The target is the ATP-dependent DNA helicase RecG from Actinomycetota, possibly just one domain of it.

Target sequence: MALKKFLDKLTKPVHEIDRAALVEWSEESRAVPIDQIKMRETVFIAGEISSVRLVPRAHSAALEVTVKDGRGSVTAVFLGRRTIPGLNTGRRLMLEGVPFRQNARVVFMNPVYRIIARGTAT

Starting minibinder sequence: MTREEKEEAIMDAFYELEQDMADKYGFDPDEEDISELFRKMTPEQRKEYRQLQRDMSDPMEELEEEAA

Co-folded model of the target and the binder:
């Protein structure tokens, strides 16, 4: 039985394996699915960074990090930061904060974050 | 005030909150961020900070509702 599961993993498309693994990982983290979060209620989510961009503002730059968990997408906005070490596309992280809508998207302003994807056998 | 000016003012308030909390706990905001700050807070202090964030999100949600 274990051998069959291993062989199935080897033959599946990479994209299908990556998405299924992301959904499974997010659920194991006990995070709230992004499509189920409630605005203005403190919430814990977990997902993978799909983009990082620097947005100019009148007084300071904002680092915008888009996170997806396979069910939805949120944007974490870090004010006054141009870069944050470890926040790169493809990294998994957890976010905790108060979500609200800004320009038809779900935003976390200055959320607490924790980067997960160390990648090495500990 | 224009919608853009209101939005920018709310963003500035979020930025100032982070700076005020860093000063309160003796952190350098250029070297540490909210995640480091939260590690040093008590549960009561974390709840207070989240409530302040929630209060500041209210005007942003009102702007979004007006656009709908």
């Amino acid at each position: 039985m274990a051998l069959k599961k291993f062989l199935d993993k080897l033959t599946k498309p990479v994209h299908e394996i990556d998405r299924a693994a992301l959904v499974e990982w997010s659920e194991e983290s006990r995070a709230v699915p992004i499509d189920q979060i409630k605005m203005r209620e403190t919430v814990f989510i977990a997902g993978e960074i799909s983009s990082v961009r620097l947005v100019p503002r009148a007084h300071s730059a904002a680092l915008e990090v888009t996170v997806k968990d396979g069910r939805g997408s949120v944007t974490a906005v870090f004010l006054g930061r141009r870069t944050i070490p470890g926040l790169n596309t493809g990294r998994r992280l957890m976010l905790e904060g108060v979500p609200f809508r800004q320009n038809a998207r779900v935003v976390f302003m200055n959320p607490v974050y924790r980067i997960i994807a160390r990648g090495t056998a500990t | 005030m224009t919608r853009e000016e209101k939005e920018e003012a709310i963003m500035d308030a979020f930025y100032e909150l982070e700076q005020d909390m860093a000063d309160k706990y003796g952190f350098d905001p250029d070297e540490e961020d909210i995640s480091e700050l939260f590690r040093k807070m008590t549960p009561e202090q974390r709840k207070e900070y989240r409530q302040l964030q929630r209060d500041m999100s209210d005007p942003m949600e009102e702007l979004e509702e007006e656009a709908a």

All structures and binding outcomes here are computed, not measured.

Problem: In the first trial, M11D+I34M changes the binder's M11, which packs against target R57 and M109 from helix 1, and its I34, which meets target P111 and V112 from helix 2. True or false: this variant and the starting design are predicted to bind about equally.

Solution: False; predicted binding is far worse, with no reliable pose. A short, charged aspartate may be a poor substitute for methionine against target M109, but either mutation could be responsible.

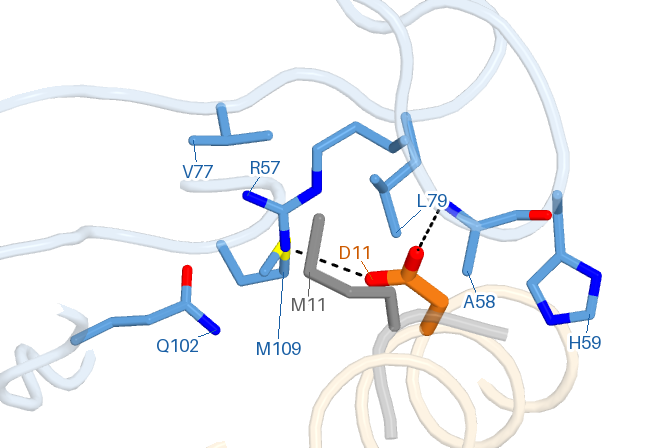
M11D near target R57, L79 and M109, with the old side chain gray, the new one orange and target residues blue. These views use one predicted model apiece and draw its polar contacts as dashes; some don't hold up in repeat predictions, and the text doesn't count them.

Problem: In helix 3, binder R50 rests against target T42, and binder M60 against target F100 and Q102. Would R50I+M60Y make modelled binding worse or better?

Solution: Worse. Both new residues keep those contacts, and Y60 adds target M109 and a hydrogen bond to Q102. However, binder E7 loses its hold on that glutamine, so the bulky tyrosine may displace an existing interaction.

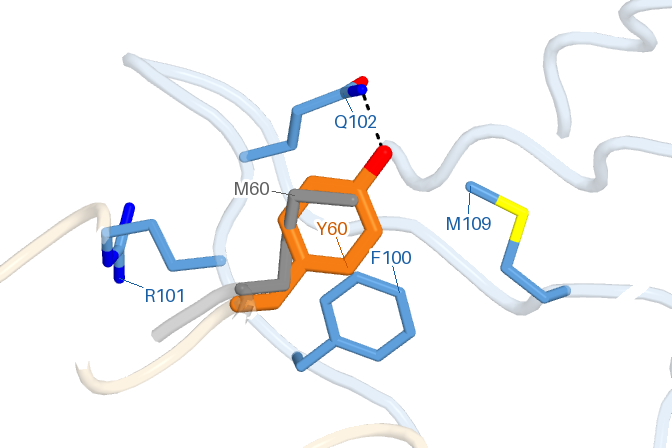
M60Y beside target F100, Q102 and M109.

Problem: Binder R54 packs on target R40 and V98 and hydrogen-bonds to T42 and the R40 backbone. Binder E61 lies against target R40, F100 and R101, bonding to the R101 backbone. What is the expected effect of R54Y+E61K?

Solution: It is expected to diminish binding. Those hydrogen bonds disappear, and K61 brings a positive charge close to target R40, which probably repels it.

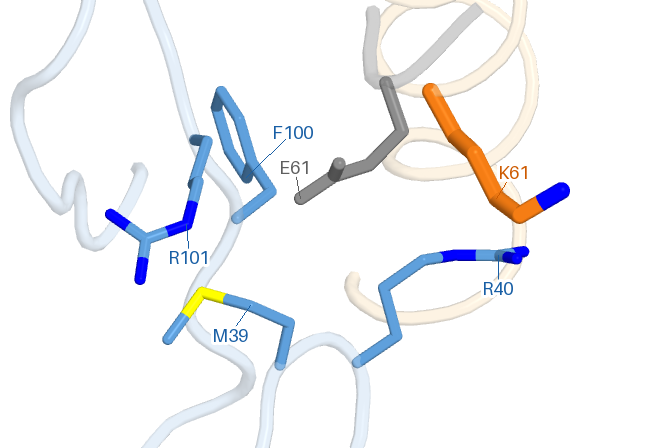
E61K beside target R40, F100 and R101.

Problem: Binder E8 only grazes target R57 and A58, while binder S57, in helix 3, sits against target F100. Is predicted binding tighter or looser after E8R+S57D?

Solution: Much looser, and the binder cannot be placed with confidence. Burying a charge against an aromatic ring could be costly, as could putting an arginine near target R57.

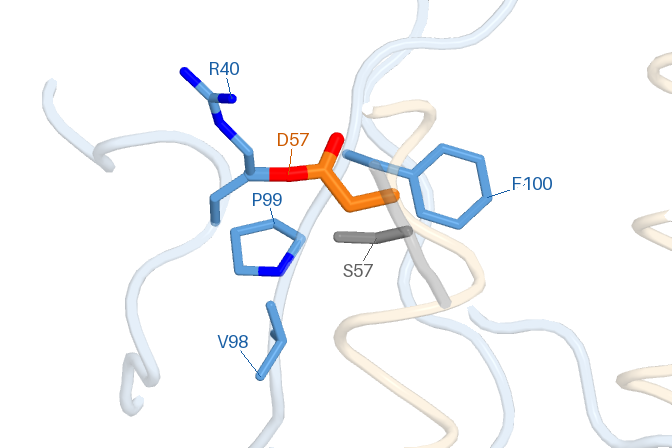
S57D near target R40, V98 and F100.

Problem: M60V+E61Y replaces two binder residues that together cover target R40 and F100 to Q102. True or false: the variant and the starting design are predicted to bind about equally.

Solution: True, about equally. V60 still meets target F100 and Q102, while Y61 packs on R40 and F100 and keeps the hydrogen bond to the R101 backbone. That bond may matter more than the negative charge.

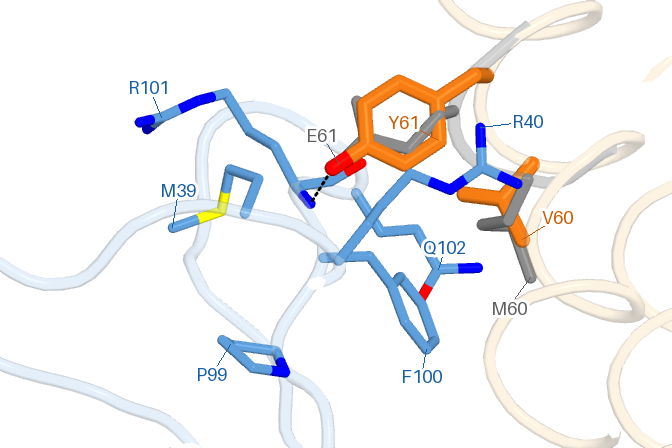
M60V+E61Y beside target R40, F100, R101 and Q102.

Problem: Binder E8 sits in helix 1 at the edge of the interface, and binder S57 touches target F100. Would E8P+S57R make modelled binding worse or better?

Solution: Far worse, with no dependable pose. Proline can disrupt a helix, and arginine may be too large and too positive beside target F100 and R40. Both failed replacements of S57 have a partner mutation, so its role remains an inference.

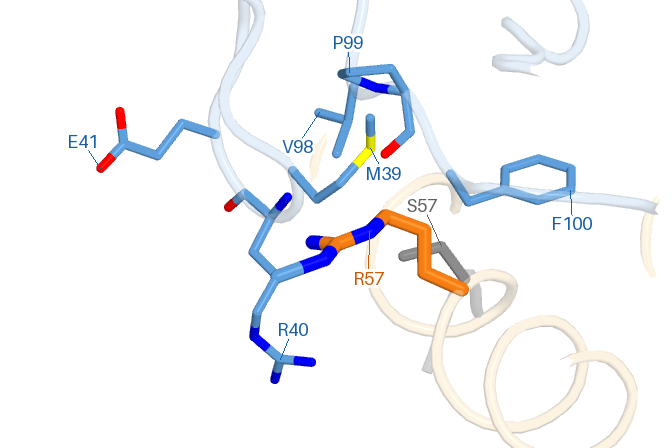
S57R near target R40, V98 and F100.

Problem: Binder Y15 packs on target L79 and G80, and binder D58 forms a salt bridge with target R40. What effect is expected from Y15S+D58Q?

Solution: Essentially none, so the starting design stays. S15 hardly reaches target L79, and Q58 touches R40 without a salt bridge. New contacts to that arginine from binder R54 and S57 may compensate.

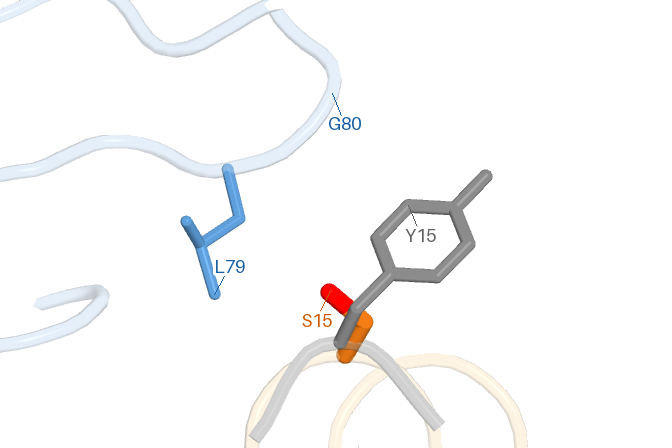
Y15S beside target L79 and G80.

Problem: Binder M11 contacts target R57 and M109, whereas binder E32, in a loop, has no lasting target contact. Tighter or looser predicted binding after M11K+E32Y?

Solution: Tighter, and both mutations carry forward in the best design so far. K11 packs on target L79 and M109, probably using its long hydrocarbon stem much as methionine would. Binder F14, Y49 and Q53 also gain contacts with target N110. Y32 makes no stable contact, but neither mutation is tested alone.

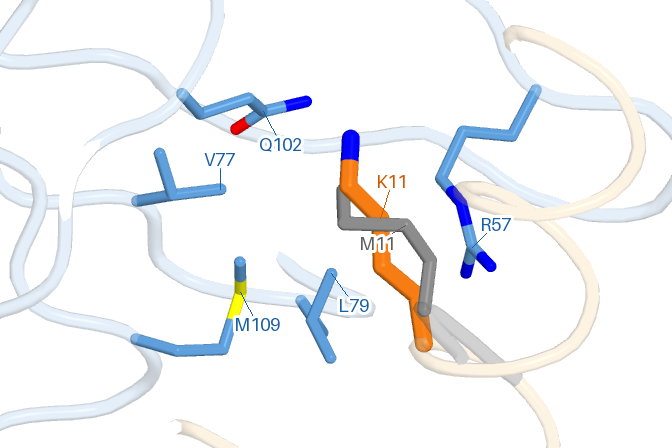
M11K among target R57, L79, Q102 and M109.

Problem: Binder E62, in helix 3, just brushes target R40. True or false: the E62V variant and the best design so far are predicted to bind about equally.

Solution: False; predicted binding is far worse. V62 has no persistent contact, and binder helix 1 loses interactions with target R57, Q102 and M109. Local contacts do not explain so large a drop, though valine favors helices less and removes a negative charge near an arginine.

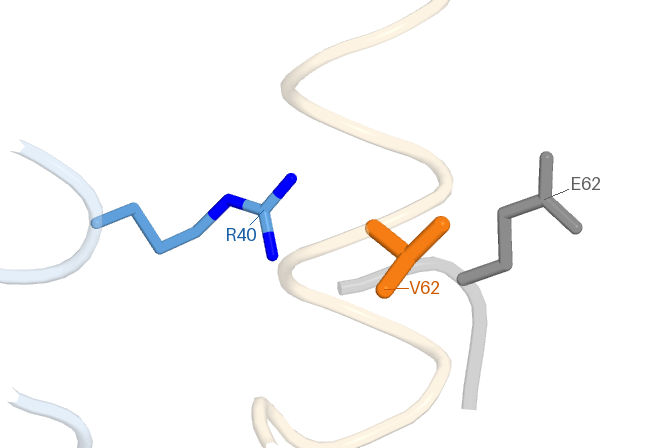
E62V near target R40, with the old binder laid onto the new pose.

Problem: Binder E61 now packs on target M39, R40, F100 and R101 and hydrogen-bonds to the R101 backbone. Would E61D make modelled binding worse or better?

Solution: Far worse. D61 forms a salt bridge with target R40 but loses the other partners. The charge is unchanged, so being one carbon shorter is the likely problem.

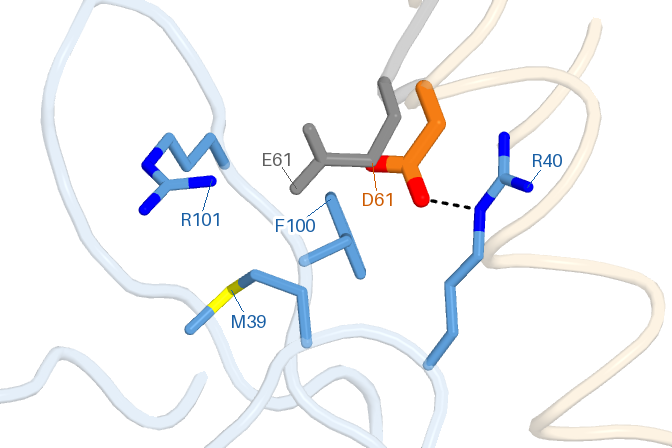
E61D beside target M39, R40, F100 and R101.

Problem: E61F places an aromatic ring where the binder's glutamate meets target M39, R40, F100 and R101. What is the expected effect?

Solution: It is expected to diminish binding greatly, and no convincing pose emerges. Tyrosine was tolerated here, alongside M60V in an earlier design, so bulk alone seems an unlikely cause. Phenylalanine lacks a polar tip for hydrogen bonding, which may be the difference.

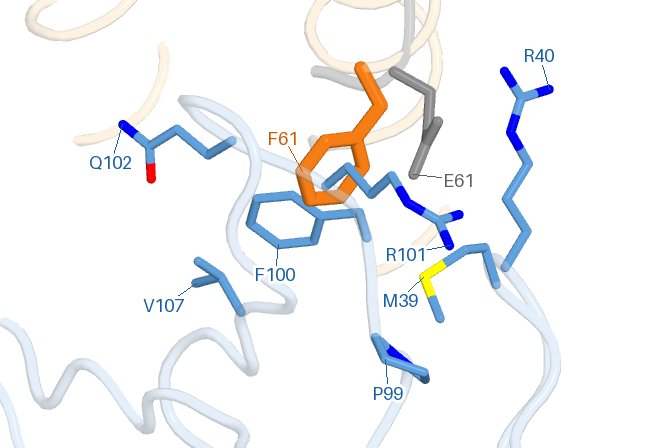
E61F near target R40, F100 and R101, with the variant laid onto the earlier design's pose.

Problem: Binder R39, in helix 2, hydrogen-bonds to the backbone of target Y113 and lies near the positive target R114. Tighter or looser predicted binding after R39D?

Solution: Much looser, with the pose left uncertain. Although the charge reversal looks attractive, aspartate is short and cannot donate a hydrogen bond to a backbone carbonyl, which may outweigh any gain.

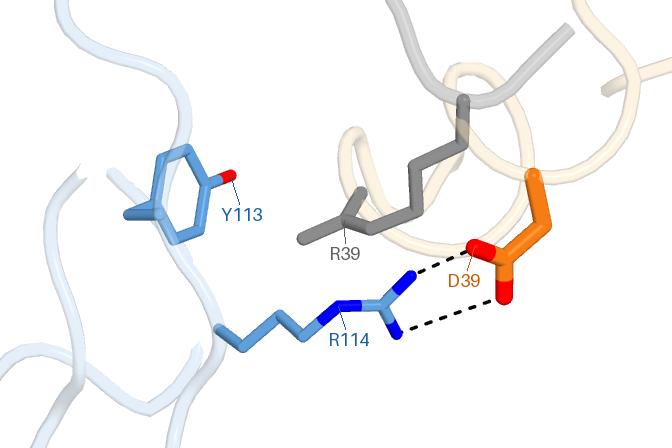
R39D near target Y113 and R114.

Problem: Binder S35, in helix 2, now only skims target P111 to Y113, while binder E61 spans target M39, R40, F100 and R101. True or false: S35T+E61A leaves predicted binding about equal.

Solution: False; it is far worse. T35 packs on target Y113 and bonds to its backbone, but A61 retains only R40. Given the earlier trials at that position, the alanine is the likelier cause.

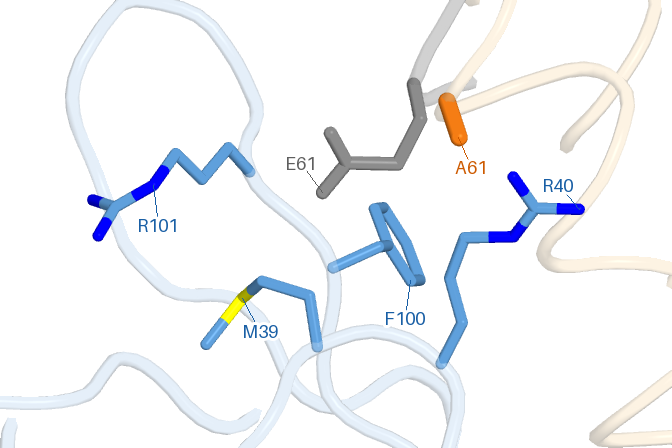
E61A beside target M39, R40, F100 and R101.

Problem: Binder S35 lightly touches target P111 to Y113, and binder R50 packs on target T42 and now forms a salt bridge with E96. Would S35T+R50H make modelled binding worse or better?

Solution: Better, and both join the best design so far. T35 packs on target V112 and Y113 and bonds to the Y113 backbone, plausibly because it adds a methyl group while keeping a hydroxyl. H50 rests on target T42 and E96 without the salt bridge. The credit cannot be divided between them.

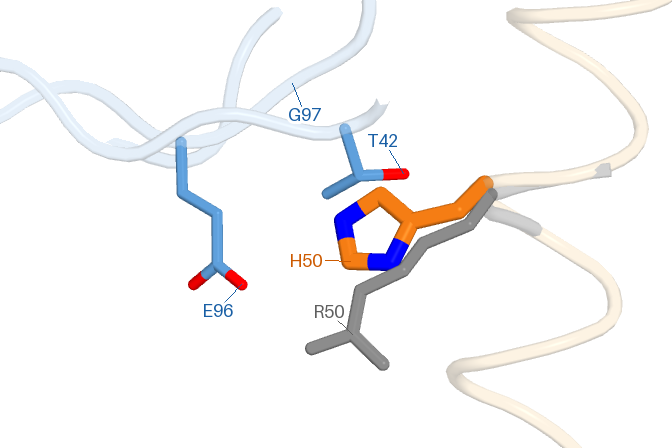
R50H beside target T42, E96 and G97.

Problem: Binder E7, in helix 1, packs on and hydrogen-bonds to target Q102. What is the expected effect of E7Q?

Solution: It is expected to enhance binding, and it carries forward. Q7 still packs on target Q102 but hydrogen-bonds to N103. A neutral amide, able to both donate and accept hydrogen bonds, may suit these uncharged neighbors better.

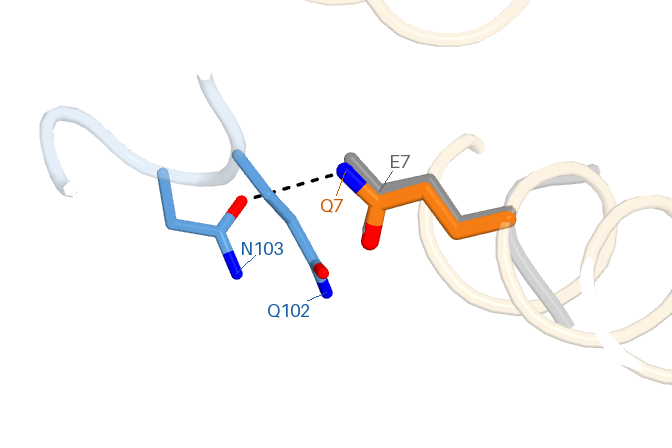
E7Q beside target Q102 and N103.

Problem: Binder R54 hydrogen-bonds to target T42 and packs on V98. Tighter or looser predicted binding after R54K?

Solution: Neither, really, so R54 stays. K54 keeps the contact with target V98 and loses the bond to T42, suggesting that the long stem matters more than that bond.

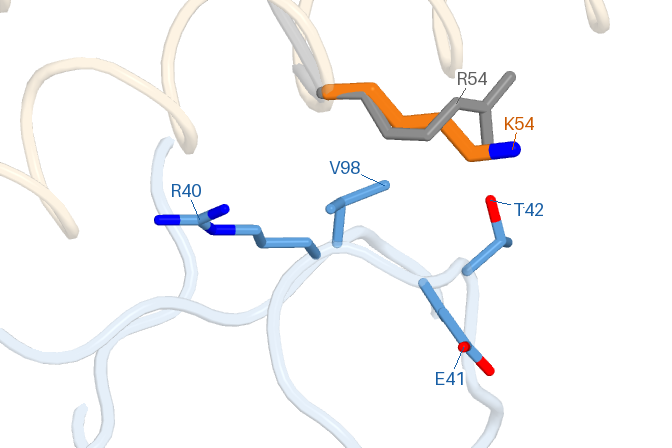
R54K near target R40, T42 and V98.

Problem: Binder E61 packs on target M39, R40, F100 and R101, and now holds R101 by both a backbone hydrogen bond and a salt bridge. True or false: the E61A variant and the best design so far are predicted to bind about equally.

Solution: False; predicted binding is worse. A61 makes no lasting contact, and binder K11 and M60 lose target Q102. As the only mutation, it supports the idea that the glutamate anchors this region.

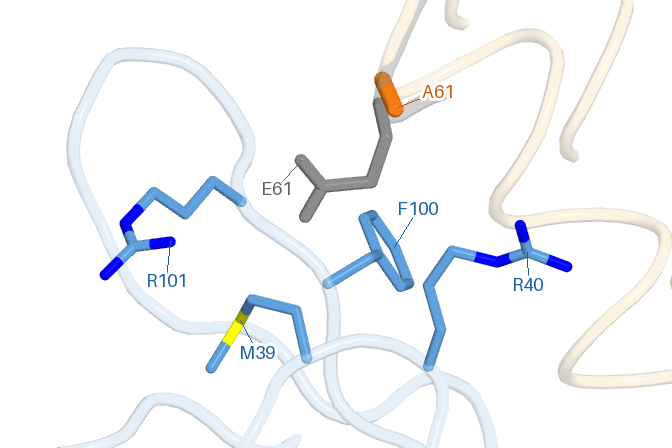
E61A near target M39, R40, F100 and R101.

Problem: Binder K11 hydrogen-bonds to target Q102 and packs on M109. Binder T35 packs on target V112 and Y113 and bonds to the Y113 backbone. Would K11Q+T35F make modelled binding worse or better?

Solution: Worse. Q11 keeps both partners and adds a hydrogen bond to target R57. F35 touches target R81 and Y113 but loses V112 and the backbone bond, making it the likelier, though unproven, cause.

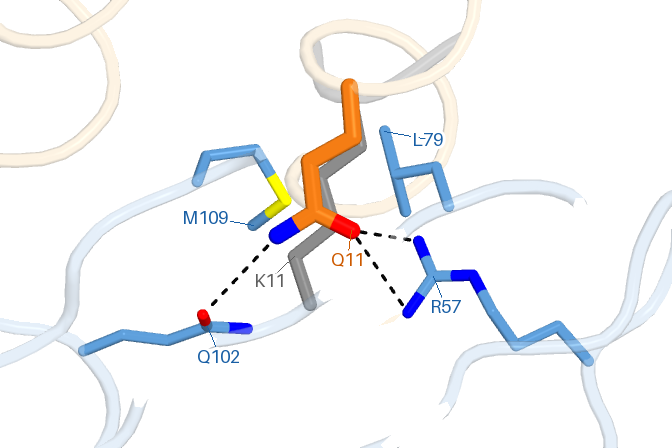
K11Q among target R57, L79, Q102 and M109.

Problem: Binder T2, near the chain's start, has no regular target contact, while binder E61 engages target M39, R40, F100 and R101. What effect is expected from T2S+E61A?

Solution: It is expected to diminish binding sharply. S2 stays clear of the target and A61 scarcely touches target R40. Losing the glutamate probably matters most, but the contacts do not explain why this pair fares worse than E61A alone.

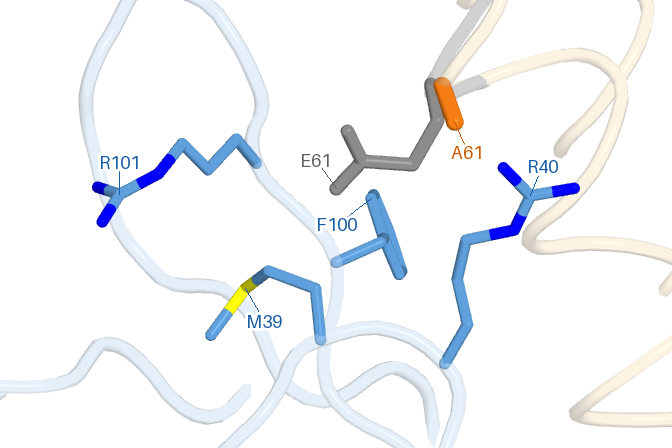
E61A close to target M39, R40, F100 and R101.

The best design overall carries E7Q+M11K+E32Y+S35T+R50H. It is predicted to bind far better than the starting design, with a confidently modelled interface.

Final sequence: MTREEKQEAIKDAFYELEQDMADKYGFDPDEYDITELFRKMTPEQRKEYHQLQRDMSDPMEELEEEAA

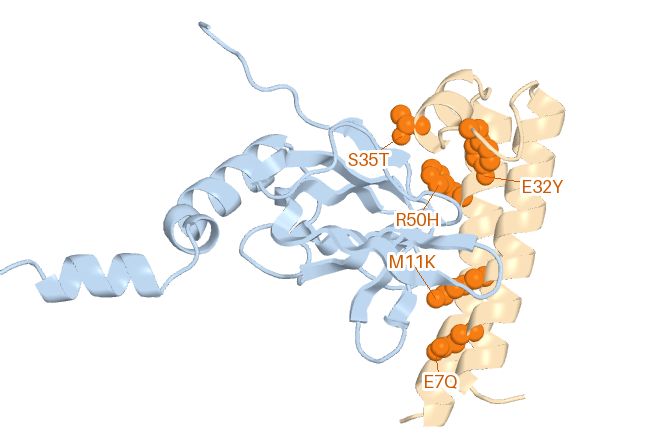
The final complex, with the target pale blue, the binder pale orange and side chains that differ from the start as orange spheres.

The predictions favor a binder that covers target F100 and M109 and hydrogen-bonds to the exposed backbone nearby. Binder position 61 has the clearest requirement: a side chain long and polar enough to bond to the backbone of target R101. Glutamate serves, as does tyrosine when paired with M60V, while aspartate, alanine and phenylalanine fare poorly. In helix 1, the predictions favor a neutral amide at 7 and, less certainly, a long side chain such as lysine at 11. Paired mutations point to a small hydroxyl-bearing residue at 35 against target V112 and Y113, histidine at 50, and a small, uncharged residue at 57. Position 54 accepts arginine or lysine.

Binder R39 and E62 are best kept, and positive charge close to target R40 is best avoided. In these models, a new salt bridge or a promising charge reversal does not make up for a lost backbone hydrogen bond.